Q: A phenylalanine sits on a strand in the middle of this site, with a tyrosine and acidic residues nearby. The target is a DUF5348 domain-containing protein from Clostridium porci, possibly just one domain of it, and the binder is a nanobody.

Target sequence: MEVQKALTELTFFKKEIEEEILKLQELTYTKDERFLYSNITFIKSDLEYIAESIDYLNKPIVQTGYLHTEDGHIYIDDFLLQAGDCIEVFIDNEWVSVDIFYVRGQLQAEFLTSHLEEGTIPSRIRMTTEEFSLRQ

Starting nanobody: QVQLVESGGGLVQPGGRLRLSCAASGFNRHRWLMQWYRQSPGTERELVAAIYSKRGTTDYGDSVKGRFTISRDNAKTTVYLEMNSLKPEDTATYYCSAAQGSNEYWGRGTQVTVSS

Predicted starting complex, target first:
Amino acid sequence: MEVQKALTELTFFKKEIEEEILKLQELTYTKDERFLYSNITFIKSDLEYIAESIDYLNKPIVQTGYLHTEDGHIYIDDFLLQAGDCIEVFIDNEWVSVDIFYVRGQLQAEFLTSHLEEGTIPSRIRMTTEEFSLRQ
Amino acid sequence: QVQLVESGGGLVQPGGRLRLSCAASGFNRHRWLMQWYRQSPGTERELVAAIYSKRGTTDYGDSVKGRFTISRDNAKTTVYLEMNSLKPEDTATYYCSAAQGSNEYWGRGTQVTVSS
């Protein structure tokens, strides 16, 4: 199966995942059902992550450039990043995803902190057009 | 509602080993950074090790690289710090922390003492 077709099929399946997530939003349980409730809550969290991942892969790349820091902020060229962003960086001949966190009063890119000052890491971010407009 | 509870600290002789655990509850288990920090009296907290939930990549402070190993369980709810070849300089309070987006959480710490 071609990867673009696989993404298309996963995108259709995401609708079913979202329906199940909605059903799991308001669970009731007794004390005897605490173990079952906890495990269903973990499953719901996994389904949310799967749906989010499918959405992410369907978003267009809206900014490409080099990752760097300036005055405690992290950028891809002129685009300011914020905590909770997921970006892609090119290292070791592969694109890999990294998350942006707020740690001890500063933004931190996953495992890249020692390399951010060099400004040599090709990077890109995916967003919907609506998300991108809110960041301008 | 996120809670981090460290355990496994104690007194050990130089060259010894300890395993610290950080039990996490009350948060989803995706897209977070778990870290171990340590602090000796009169110093600032220093990064010991980090593990990222997405790919399980790890990072280490220079003074512990090669001696300490951070890992996580299959459910991604408990993070461990395996400490080998312990030195008196490793004596500190060890703190677990978790970051997810803009949110940051800290445990209360566990004491590690390396003494003859």

How does the nanobody sit?

A: Every structure and outcome here is computed, and none is measured. Numbering runs sequentially along each chain, with no antibody scheme. CDR1 meets the target's helical F42, D46 and Y49, CDR2 covers the stretch around target S97 and F111, and CDR3 runs beside target Y102. All three loops reach that phenylalanine, F101. Each round mutates the reference, meaning the best nanobody so far.

Q: What does W32L+A99I do?

A: Predicted binding is reduced. In CDR3, I99 reaches beyond target F101 to Y102 and V103, while L32 in CDR1 loses the tryptophan's faint touch on F101. Binder R31 and Y52 lose hydrogen bonds to the target backbone, so the added bulk may displace neighbours, though neither mutation is tested alone.

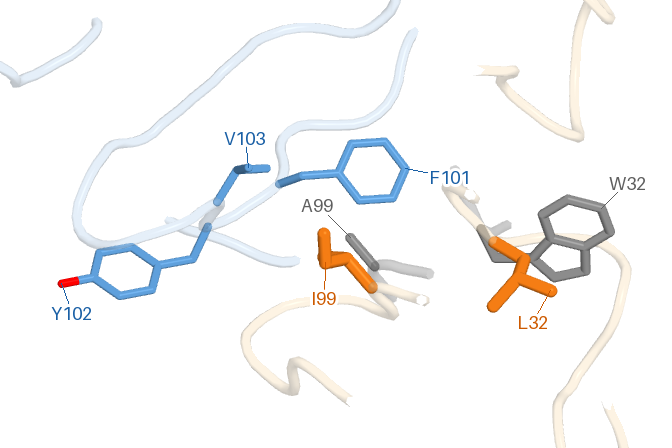
W32L and A99I beside target F101, Y102 and V103, with old side chains gray, new ones orange and target residues blue. Dashes in these pictures mark polar contacts in a single prediction; some don't hold up in repeat predictions, and the text doesn't count them.

Q: And H30V+Q100Y?

A: Predicted affinity is much lower. V30 still touches target Y49 but cannot make the histidine's hydrogen bond to target D46, and binder R29 loses its salt bridge there too. Y100 in CDR3 only grazes target F101, as the glutamine does. Leaving D46 without these partners is a plausible cost, but either mutation could matter.

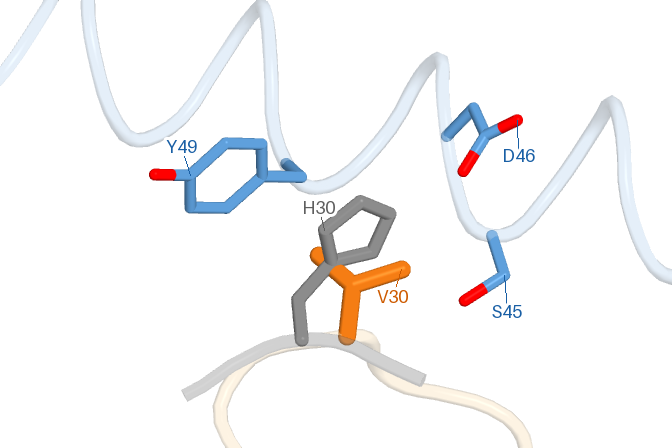
H30V near target S45, D46 and Y49.

Q: What about L33I, in CDR1?

A: This is a better predicted binder and becomes the reference. Both side chains rest against target F101. Nearby, binder Y52 moves its hydrogen bond from the backbone of target F111 to that of A109, and binder R55 settles against target E110. Branching closer to the backbone may help CDR2 seat.

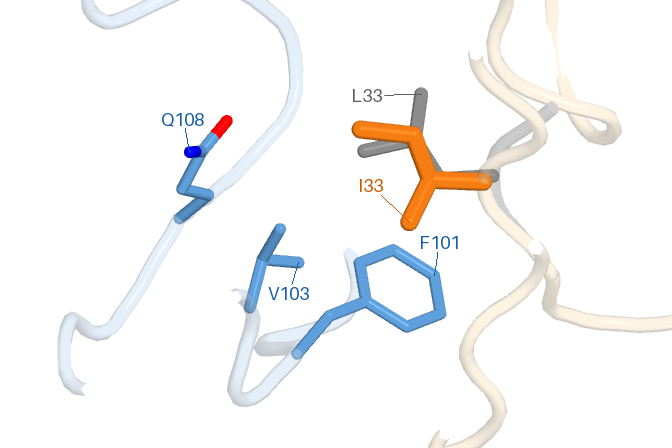
L33I with target F101, V103 and Q108.

Q: How does D59R fare, in CDR2?

A: Predicted affinity is lower. The aspartate only brushes target T113, whereas arginine hydrogen-bonds to target Q108. However, binder R55 loses its salt bridge to target E110, and framework T77 leaves target F42. The new bond apparently fails to compensate.

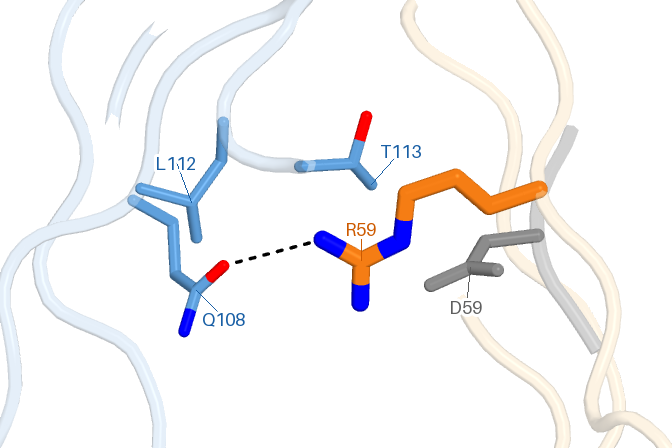
D59R with target Q108, L112 and T113.

Q: What comes of K54R+R55N, also in CDR2?

A: Predicted binding is sharply reduced. R54 keeps the lysine's salt bridge to target D99 and adds one to E110. But N55 gives up the arginine's bonds to target S97 and E110 and its contact with F111, while binder Y52 loses target A109. Extra charge pairing seems a poor substitute for that close fit.

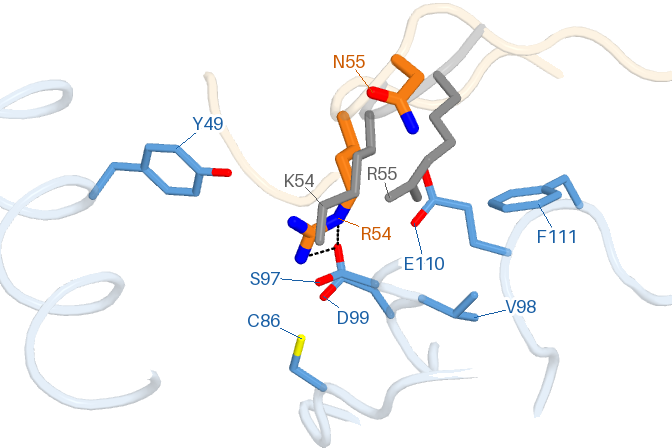
K54R and R55N near target S97, D99, E110 and F111.

Q: And K54N+R55H?

A: Predicted affinity is higher, and both mutations join L33I in the reference. N54 hydrogen-bonds to target D99 in place of the lysine's salt bridge. H55 loses the salt bridge to target E110 but keeps the hydrogen bonds with the S97 backbone and E110, and lies against F111. Fit may matter more than positive charge here, though the credit belongs to the pair.

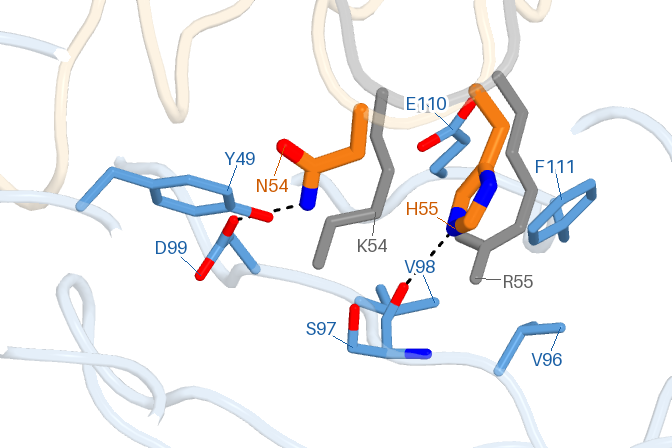
K54N and R55H near target S97, D99, E110 and F111.

Q: What does Y52T do, in the same loop?

A: It makes a much poorer predicted binder. The tyrosine spans target F101, A109 and E110 and hydrogen-bonds to the A109 backbone. Threonine reaches only E110, and binder T57 loses its bonds to that residue. A small side chain probably leaves the space beside F101 unfilled.

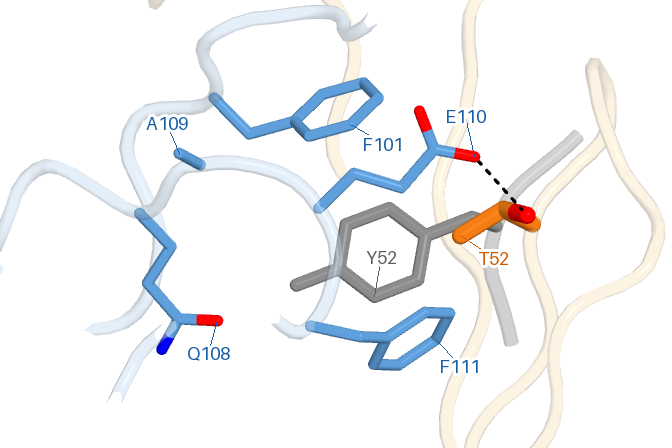
Y52T with target F101, A109 and E110.

Q: How about R29I+S102P?

A: Predicted binding is greatly reduced. In CDR1, isoleucine loses the arginine's contact with target F42 and its salt bridge to D46. P102 in CDR3 leans on target A83, but the nanobody shifts position and binder H30 leaves target S45 and Y49. The lost salt bridge or a stiffer loop could be responsible.

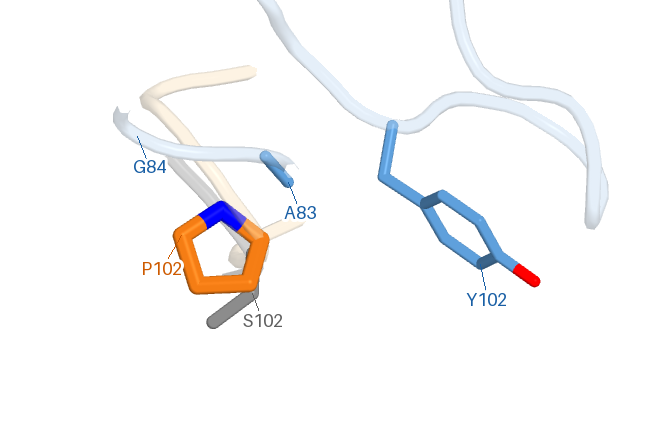
S102P with target A83, G84 and Y102.

Q: What happens with Y52T+N54H?

A: Predicted affinity is far lower. T52 again reaches only target E110, and H54 trades the hydrogen bond to target D99 for contact with S97. Since Y52T is costly alone, the histidine's own effect is unclear, but it does not rescue the design.

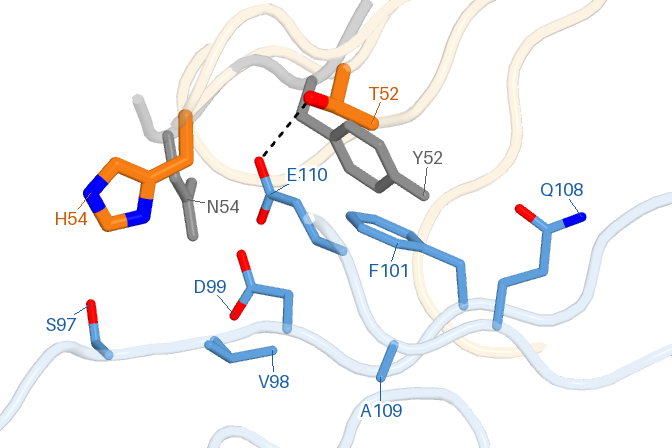
Y52T and N54H near target S97, D99, F101 and E110.

Q: And Q100P+G101V, in CDR3?

A: The result is a far poorer predicted binder. The glycine makes a backbone-to-backbone hydrogen bond with target Y102, which valine loses while touching target G84 and F101. P100 remains marginal to the interface. Both replacements restrict backbone shape, which may prevent the pairing.

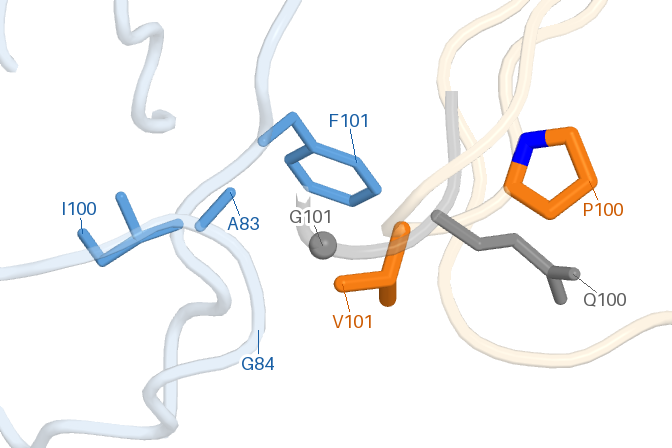
Q100P and G101V near target A83, G84 and F101.

Q: What about R29Y+Q35Y?

A: Predicted binding is strongly reduced, and the nanobody cannot be placed reliably, so its new contacts are unknown. Tyrosine cannot supply the arginine's salt bridge to target D46. Binder Q35 hardly reaches target V103, and a ring there might cause crowding.

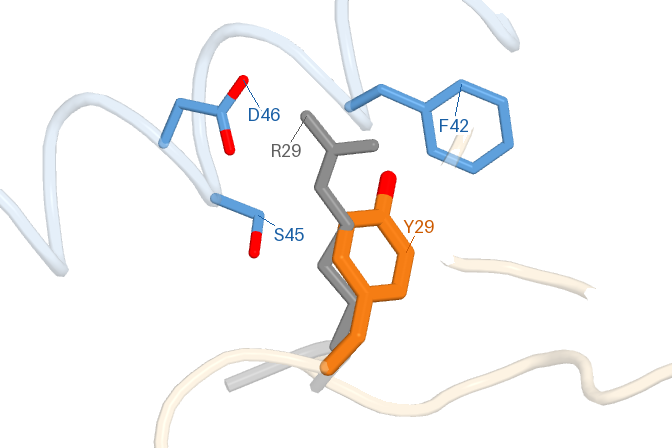
R29Y with target F42, S45 and D46.

Q: How does W32F+Y52K do?

A: Predicted affinity is much lower, again with no trustworthy binding position. Binder W32 has little target contact to lose, although it might support CDR1. Y52K removes the ring beside target F101 and A109, making it a likely but unproven cause.

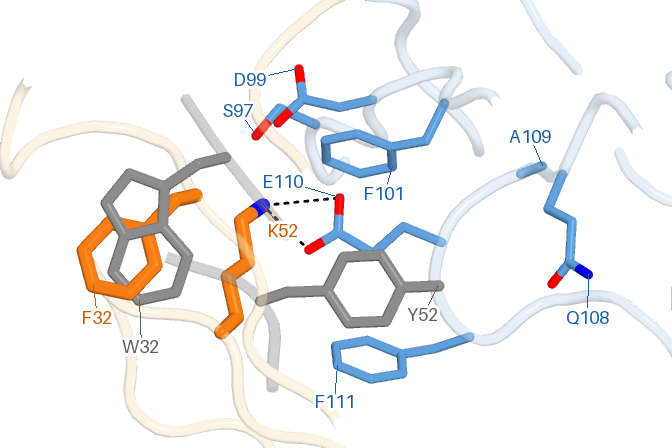
W32F and Y52K near target F101, A109 and E110.

Q: And Q100R alone?

A: Predicted binding is markedly reduced. Arginine, like glutamine, only skims target F101, so its own contacts do not explain the drop. Elsewhere, binder N28 loses its hydrogen bond to target E48, and binder Y52 its bond to target A109, suggesting an indirect effect.

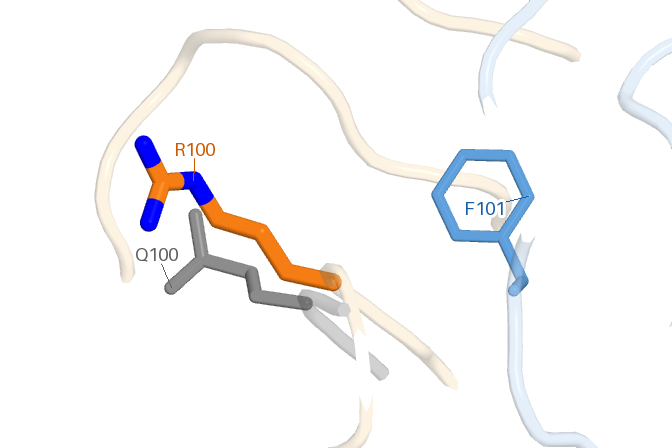
Q100R beside target F101.

Q: What does S102W do, in CDR3?

A: It gives a much poorer predicted binder. Tryptophan lies against target A83 and Y102, which serine scarcely reaches, and hydrogen-bonds to the A83 backbone. Yet binder N28, H30 and R31 lose contacts with target E48, S45 and E52, respectively. The local gain may come at the expense of CDR1's hold on the helix.

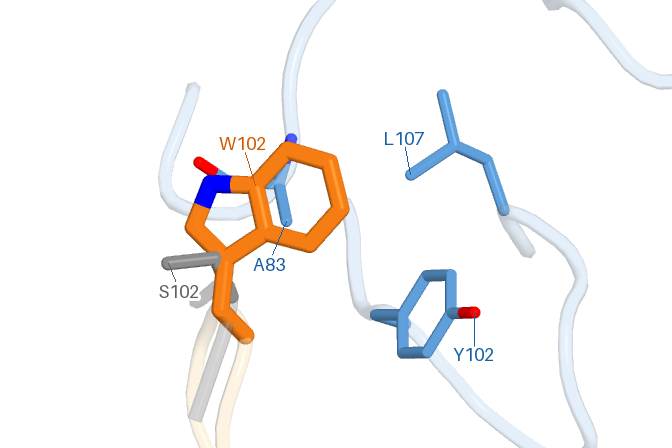
S102W with target A83, Y102 and L107.

Q: How about N54G+G101A?

A: Predicted affinity is lower. G54 has no side chain to bond with target D99. Binder A101 keeps the backbone pairing with target Y102, but binder A99 leaves target F101 and CDR1 loses some helix contacts. The missing D99 bond is one possible cause.

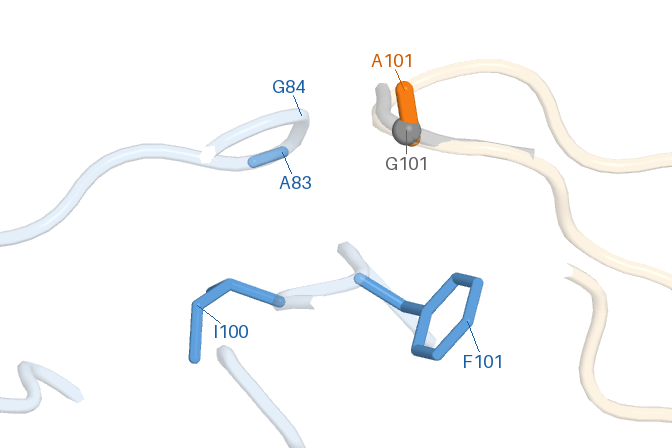
G101A near target A83, G84 and F101.

Q: Which design comes out best?

A: L33I+K54N+R55H is a far better predicted binder than the start, with a confidently modelled interface.

Its sequence: QVQLVESGGGLVQPGGRLRLSCAASGFNRHRWIMQWYRQSPGTERELVAAIYSNHGTTDYGDSVKGRFTISRDNAKTTVYLEMNSLKPEDTATYYCSAAQGSNEYWGRGTQVTVSS

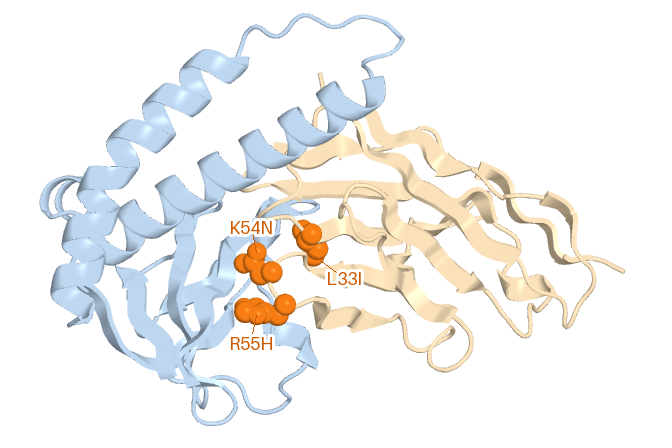
The final complex, with the target pale blue, the binder pale orange and side chains that differ from the start as orange spheres.

Q: What does this target want from a binder?

A: Around target F101, the predictions favor a branched hydrophobic I33 and an aromatic Y52 that also bonds to the target's A109 backbone. Along the acidic helix, they favor keeping binder R29 and H30 on target D46, with R31 bridging to target E52 and D99. In CDR2, they favor a compact polar N54 for target D99, paired with an H55 that bonds to the target's S97 backbone and rests on E110 and F111. Binder G101 suits backbone pairing with target Y102, while framework Y37 and W106 lie against target R104.

They disfavor shrinking binder Y52, placing arginine at binder positions 59 or 100, and placing tryptophan at 102. The designs with extra bulk or proline in CDR3 all fare worse, though most carry a second mutation. A new contact tends not to help when established ones are lost elsewhere.